Scientist: The target is phosphopantetheine adenylyltransferase from Porphyromonas: MKRIGFFAGSFDPFTLGHADIVARALKIFDEVVIGIGTHPTKKPFFTSEQRALQIETVYAQEPRVRVVSYSGMTIEAAKQCGAQFLIRGVRSTSDFEYEQSISQINDHLQGPMTVLLFGAQGLLHISSSMVRELLSWNLDVSDYVPSGMPLTFD

The starting minibinder is: RSEAEELFEKIKELFEDLKEKVNDEDVRPEFRLINDGSGYITISFSIVISDDNYEDIKEFLSKVIEAMQ

A model of the two together, with the target as the first chain:
Amino acid sequence: MKRIGFFAGSFDPFTLGHADIVARALKIFDEVVIGIGTHPTKKPFFTSEQRALQIETVYAQEPRVRVVSYSGMTIEAAKQCGAQFLIRGVRSTSDFEYEQSISQINDHLQGPMTVLLFGAQGLLHISSSMVRELLSWNLDVSDYVPSGMPLTFD
Amino acid sequence: RSEAEELFEKIKELFEDLKEKVNDEDVRPEFRLINDGSGYITISFSIVISDDNYEDIKEFLSKVIEAMQ
Repeated sequence: MKRIGFFAGSFDPFTLGHADIVARALKIFDEVVIGIGTHPTKKPFFTSEQRALQIETVYAQEPRVRVVSYSGMTIEAAKQCGAQFLIRGVRSTSDFEYEQSISQINDHLQGPMTVLLFGAQGLLHISSSMVRELLSWNLDVSDYVPSGMPLTFD
Repeated sequence: RSEAEELFEKIKELFEDLKEKVNDEDVRPEFRLINDGSGYITISFSIVISDDNYEDIKEFLSKVIEAMQ
């Protein structure tokens, strides 16, 4: 049975931090689906089509990675892709989620199991918002995004 | 008891077996129930993947998939 992980994010744009998580995920998943989420109230820096092209270009030679765009609940998008797991990148051990007691899981336990992967320390400072800020000033971002990823569109 | 509680306990047992195989001072796997505001509760675990442990993690994930069926 294929192990399929769903890595959701805005990816505006995709960064070396994200690529590090995908590389780690590919060590334990047979397939990684990168889900580009859309926000109804935020105007993105890159369109969802531009972000898809960016990521597809990065993984053009990696058949285990595929890219989808989605709106709505991430759990439902992951189910539609056949993913049993959600992948989340964390930068430190202090990244905590709300915990529940076993008595609260009755009929509410649903959807893919979540796998939290720790990224490389040297990539901790890279965020999409930092890259967007540099792009808005026409500064070079080649140290923060995957090599060959398109950043200009006609 | 409930099917959800049985599934959680089964996955927890699988996770404890994994911890015995990947127990490393630099690896701090944690197993939790997370409510992320989606209206669902999900099982989560955290782990550092290494060249020494990824095969054991793959086996764990396969056993989790089997348990979820």

Colleague: Every structure and outcome here is a computed prediction, not a measurement.

Scientist: The first mutant changes the binder's S to D at position 38 and I to F at position 65. Loop residue S38 grazes target M73 and I75; helical I65 rests against target M1, R3, Q84 and F85.

Colleague: It is predicted to bind much worse, with no reliable placement on the target. Phenylalanine may be too bulky, but either edit could be responsible.

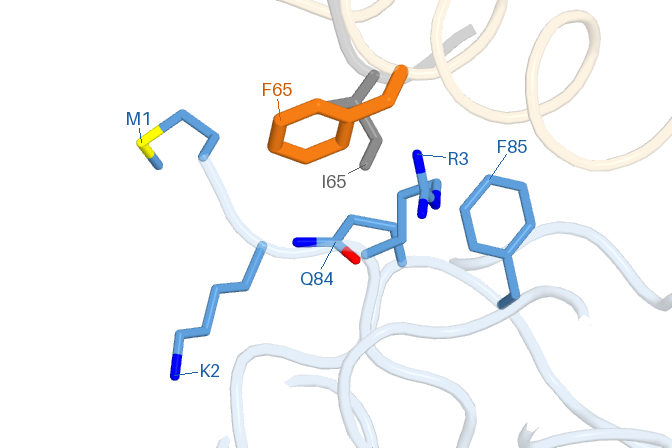
I to F at position 65 near target M1, R3, Q84 and F85, with the old side chain gray, the new orange and the target blue. Dashes in these pictures mark polar contacts in a single prediction; the discussion ignores those that don't recur across predictions.

Scientist: What about F to A at position 31 with I to L at position 43? Both are strand positions: F31 has no lasting target contact, while I43 meets target L109 and M113.

Colleague: The pair is predicted to weaken binding. L43 keeps M113 and its backbone hydrogen bond to target T114 but loses L109. Removing F31 might also matter, through the binder's fold.

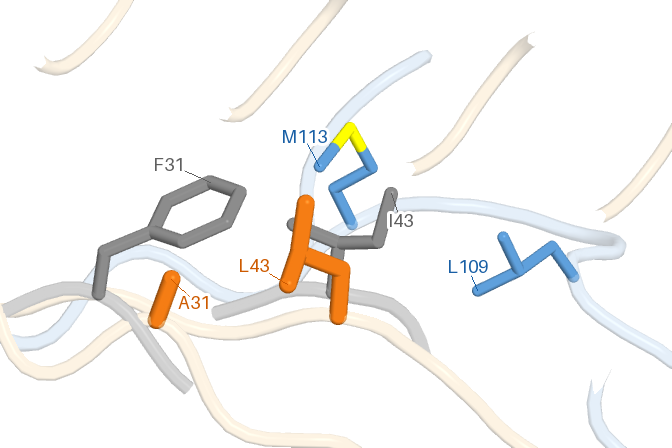
F to A at position 31 and I to L at position 43, with target L109 and M113.

Scientist: And S to D at position 62, where the second helix hydrogen-bonds to target R3?

Colleague: Predicted binding is about the same, so serine stays. Aspartate forms a salt bridge with R3, perhaps merely trading one polar link for another.

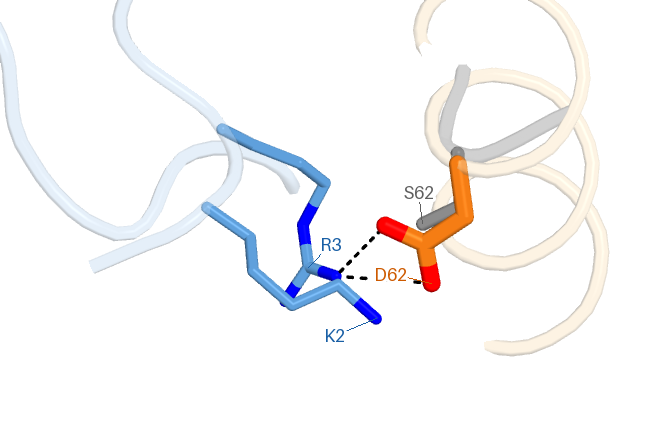
S to D at position 62, beside target K2 and R3.

Scientist: Take I to V at position 11 and I to V at position 57. These helical residues touch target M113 and I28, respectively.

Colleague: This mutant is a better predicted binder and becomes the baseline. Both valines keep those partners, while binder L7 gains target M113 and binder M68 gains target Q84. Smaller side chains may let the helices settle closer, though neither edit can be credited alone.

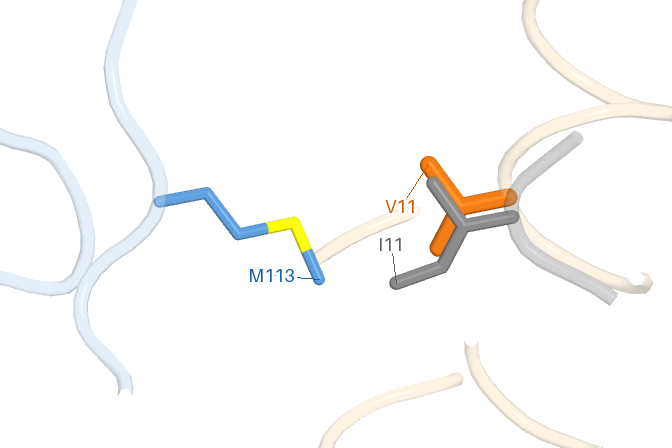
I to V at position 11, beside target M113.

Scientist: How about T to Q at position 42 with I to Q at position 65? Strand residue T42 hydrogen-bonds to target P112's backbone; I65 covers the patch around target F85.

Colleague: Together they are predicted to weaken binding greatly. Q42 reaches target I75 and T114. Q65 hydrogen-bonds to target Q84 and K2's backbone but loses F85. The new polar bonds may not repay lost hydrophobic contact.

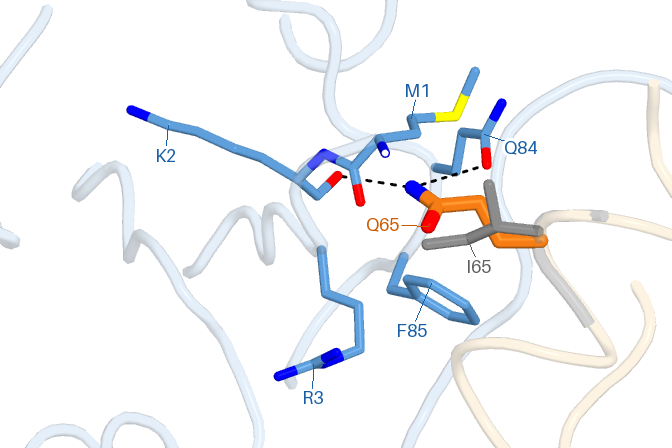
I to Q at position 65, among target M1, K2, R3, Q84 and F85.

Scientist: What does I to A at position 65 do alone, at that same patch?

Colleague: It makes a far poorer predicted binder. Alanine still touches target M1, Q84 and F85 but loses R3. With the phenylalanine and glutamine mutants, this suggests the site suits a medium-sized aliphatic side chain.

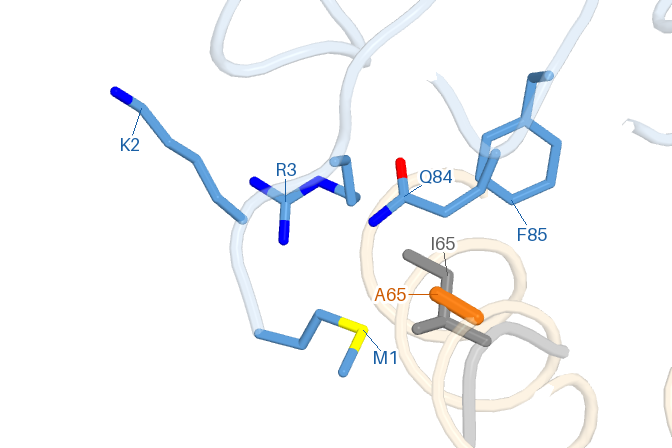
I to A at position 65, facing target M1, R3, Q84 and F85.

Scientist: Consider S to D at position 38 with V to L at position 64. S38 now lacks a consistent partner; helical V64 touches target F85 and M113.

Colleague: That mutant is predicted to bind much worse. D38 meets target M73 and L64 keeps valine's partners, but binder I41 loses target Q100 and Q104. Added charge or added bulk could be the cause.

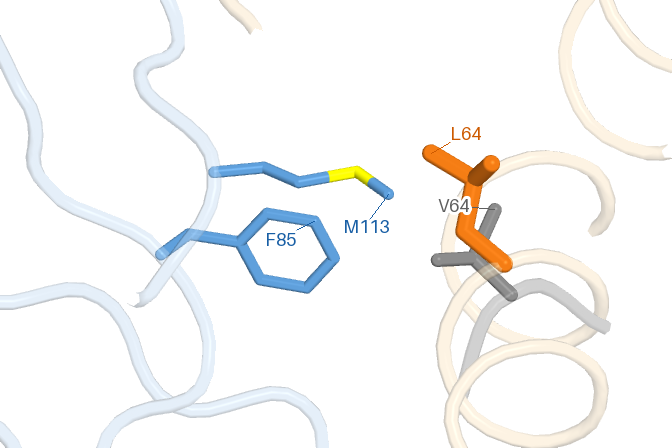
V to L at position 64, near target F85 and M113.

Scientist: And S to T at position 44, a strand residue that only brushes target T114 and L116?

Colleague: This edit is predicted to strengthen binding and joins the baseline. Threonine sits firmly against both, and binder E30 and R32 gain target F96. Its extra methyl probably fills space, and its branching suits a strand.

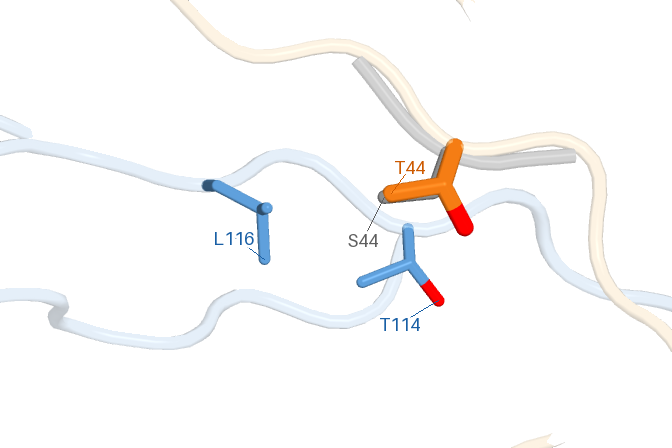
S to T at position 44, beside target T114 and L116.

Scientist: What of Y to N at position 54? This helical tyrosine skims target K27 and I28.

Colleague: The mutant is predicted to bind far worse. Asparagine contacts I28, but distant contacts vanish, including binder S2's hydrogen bond to target N106. The ring may support the binder's own structure.

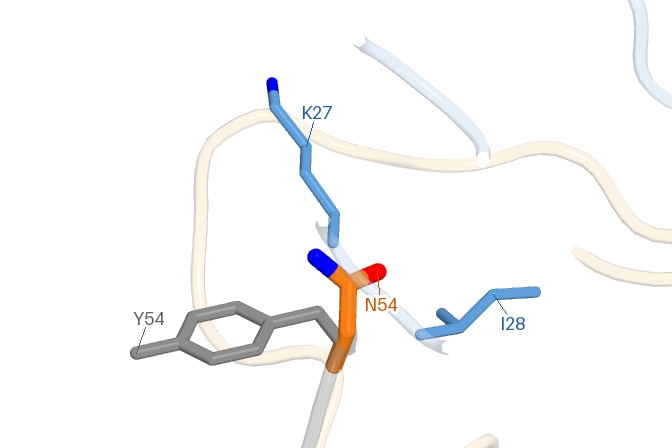
Y to N at position 54, near target K27 and I28.

Scientist: Try K to Q at position 58. This helical lysine lies against target I28 and the similarly charged R3.

Colleague: The edit is predicted to weaken binding sharply. Glutamine keeps both contacts, removes the like-charge pairing and hydrogen-bonds to target K27's backbone, so local chemistry doesn't explain it. Elsewhere, binder I34 loses target E97 and E99.

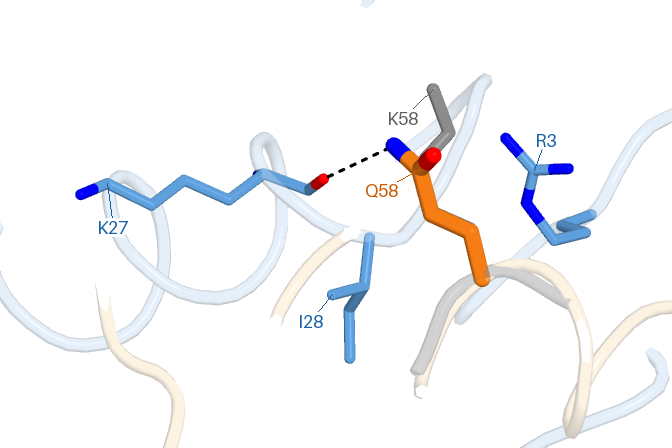
K to Q at position 58, with target R3, K27 and I28.

Scientist: What about E to K at position 30 with Y to H at position 40? Strand residue E30 touches target T93 and F96; loop residue Y40 lies against target M73, I75 and Q110.

Colleague: It is a much poorer predicted binder, and it shifts on the target. K30 keeps only F96, while H40 just grazes target D107 and Q110. The charge reversal or the smaller ring could be responsible.

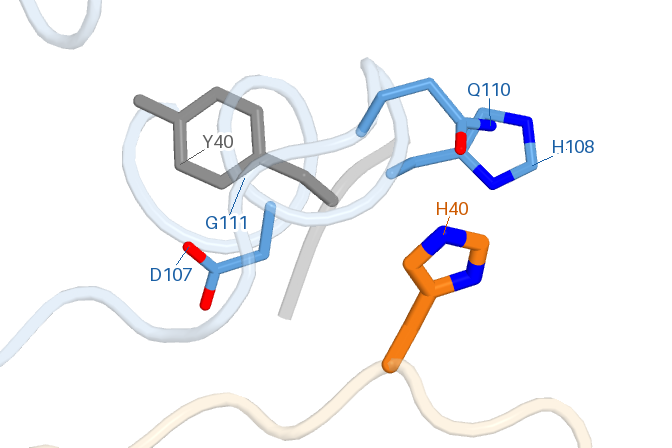
Y to H at position 40 near target D107, H108 and Q110, with the old binder overlaid on the new pose.

Scientist: And I to L at position 43 by itself, where isoleucine meets target L109 and M113?

Colleague: It is predicted to bind worse. Leucine keeps both partners and the backbone bond, so contacts offer no explanation. Isoleucine's greater preference for strands might.

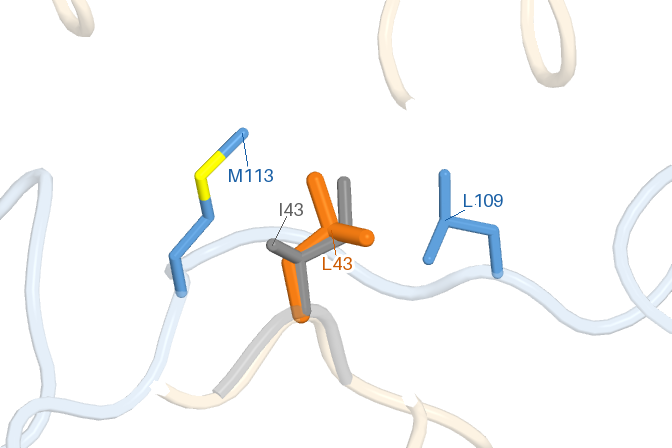
I to L at position 43, beside target L109 and M113.

Scientist: How about V to I at position 27, a loop residue touching target F118?

Colleague: That is predicted to weaken binding greatly. Isoleucine holds no lasting target contact, the binder moves, and its A4 and F8 lose target I105 and I102, respectively. Perhaps the loop cannot accommodate the extra carbon.

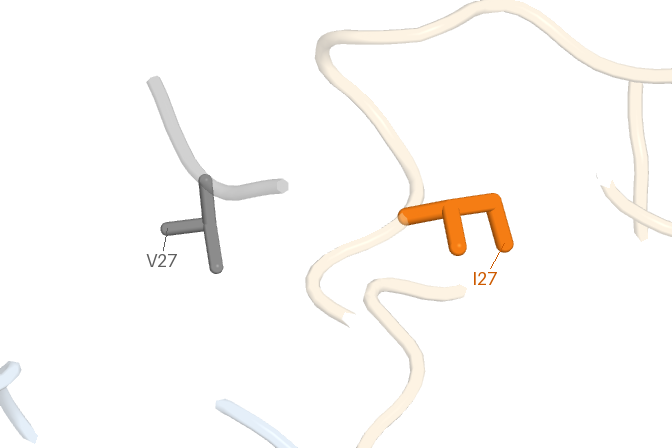
V to I at position 27, with the old binder overlaid on the new pose and no target residue close enough to draw.

Scientist: And D to E at position 24, a loop residue with no regular target partner?

Colleague: The result is a far poorer predicted binder. Glutamate finds no partner either, and binder V27 loses target F118. The effect seems indirect, possibly through loop shape.

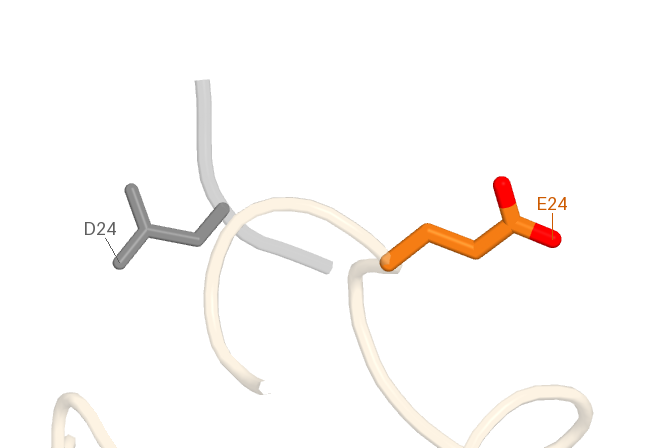
D to E at position 24, with the old binder overlaid on the new pose and no target residue nearby.

Scientist: Take N to S at position 35. This strand residue touches target Q100 and shares a backbone hydrogen bond with target Y98.

Colleague: Predicted binding is essentially unchanged, and the baseline keeps asparagine. Serine preserves both interactions, which suggests the backbone matters most here.

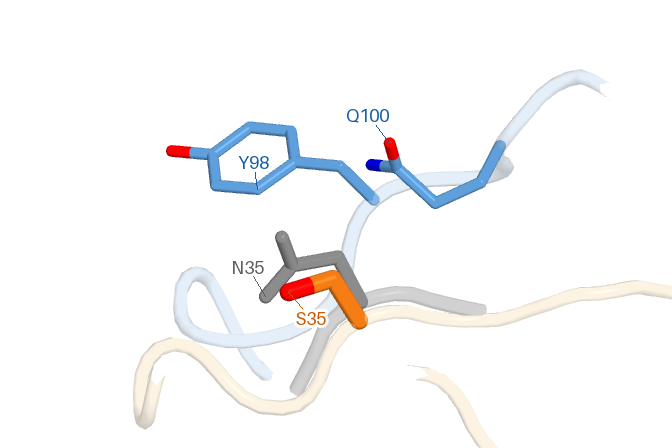
N to S at position 35, beside target Y98 and Q100.

Scientist: What about L to E at position 33? This strand leucine bonds to target Q100's backbone and nestles against Q100, I102 and I105.

Colleague: It is predicted to bind much worse. Glutamate keeps none of these contacts, and the binder shifts. A charge is probably costly against those isoleucines.

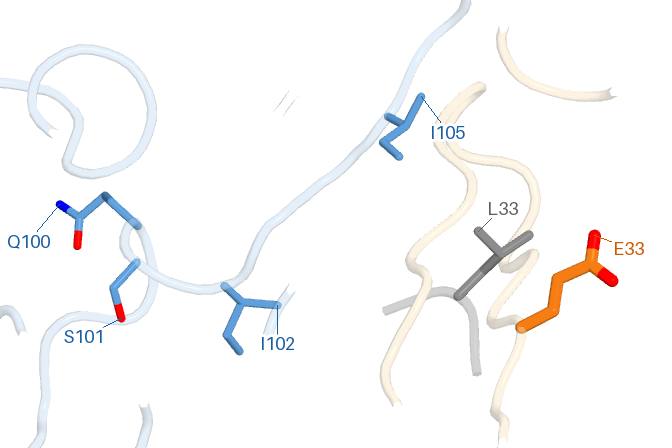
L to E at position 33, with target Q100, I102 and I105.

Scientist: And D to L at position 36, in a loop that brushes target E97?

Colleague: This edit is predicted to weaken binding substantially. Leucine only skims target I75, and binder R32 loses its salt bridge to target E99. Aspartate may help shape the turn.

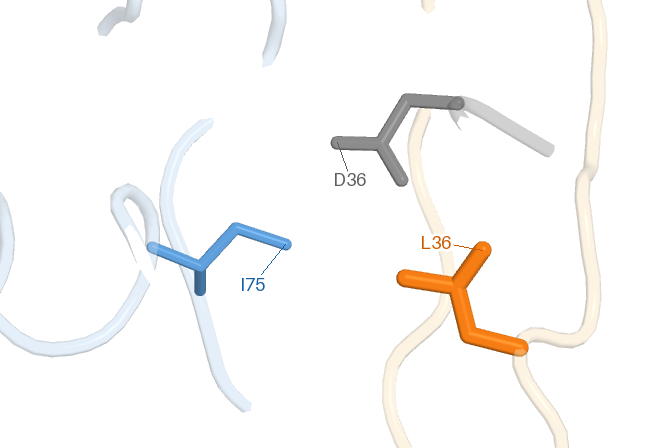
D to L at position 36 near target I75, with the old binder overlaid on the new pose.

Scientist: Suppose Y to H at position 40 comes with K to Q at position 58. Y40 touches target M73, I75 and Q110; K58 touches target R3 and I28.

Colleague: The combination is a much poorer predicted binder. H40 loses M73, and Q58 again bonds to target K27's backbone. The glutamine edit already fares badly alone, so histidine's share is unclear.

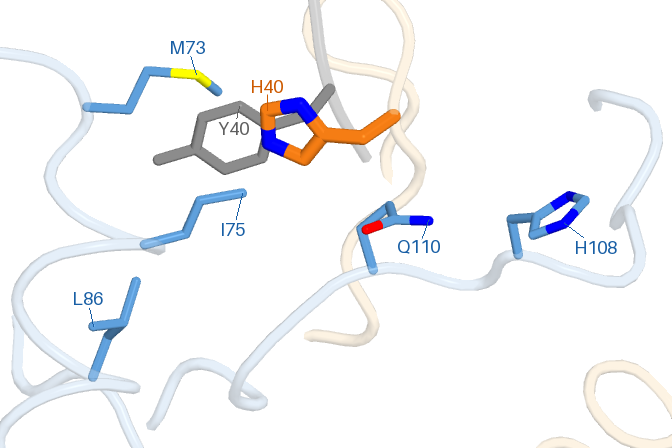
Y to H at position 40, near target M73, I75 and Q110.

Scientist: How about E to L at position 5 with V to T at position 57? These helical residues touch target I102 and I28, respectively.

Colleague: The mutant is predicted to bind far worse, although both contacts persist. Binder S2 loses its hydrogen bond to target N106. Threonine's hydroxyl may suit I28 poorly, but the edits cannot be separated.

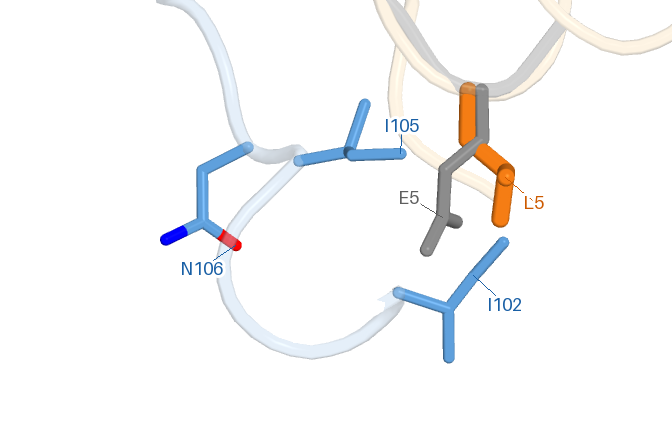
E to L at position 5, with target I102, I105 and N106.

Scientist: Which design comes out best overall?

Colleague: The baseline with I to V at positions 11 and 57 and S to T at position 44. It is predicted to bind better than the start, with a confidently modelled interface: RSEAEELFEKVKELFEDLKEKVNDEDVRPEFRLINDGSGYITITFSIVISDDNYEDVKEFLSKVIEAMQ

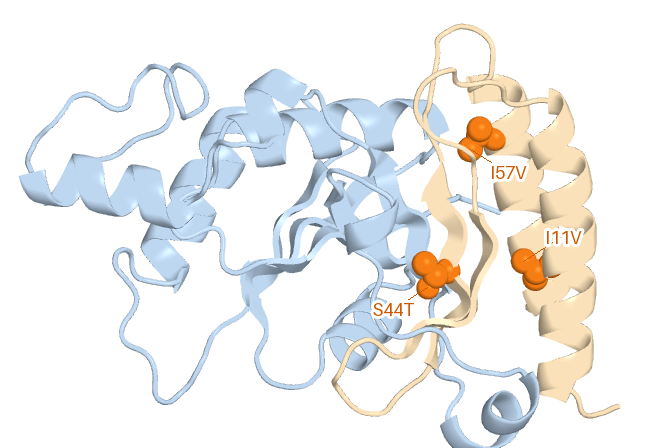
The final complex, with the target pale blue, the binder pale orange and the changed side chains as orange spheres.

Scientist: So what does this target want from a binder?

Colleague: The predictions favor strands that pair with its backbone: binder 33 and 35 with target Q100 and Y98, and binder 41 to 47 with target H108, Q110, T114 and L116. There they favor isoleucine at 43, threonine at 44, and hydrophobic leucine at 33 against target I102 and I105.

On the helices, they favor compact aliphatic side chains: valines at 11 and 57, as a pair, facing target M113 and I28, and isoleucine at 65 against target F85. Binder 35 and 62 tolerate other small polar residues.

They disfavor charge at 33, shrinking 65, and trading K58 for glutamine. They also favor leaving binder D24, V27, D36 and Y54 alone, despite their sparse target contacts. An added hydrogen bond or salt bridge does not by itself mean better predicted binding.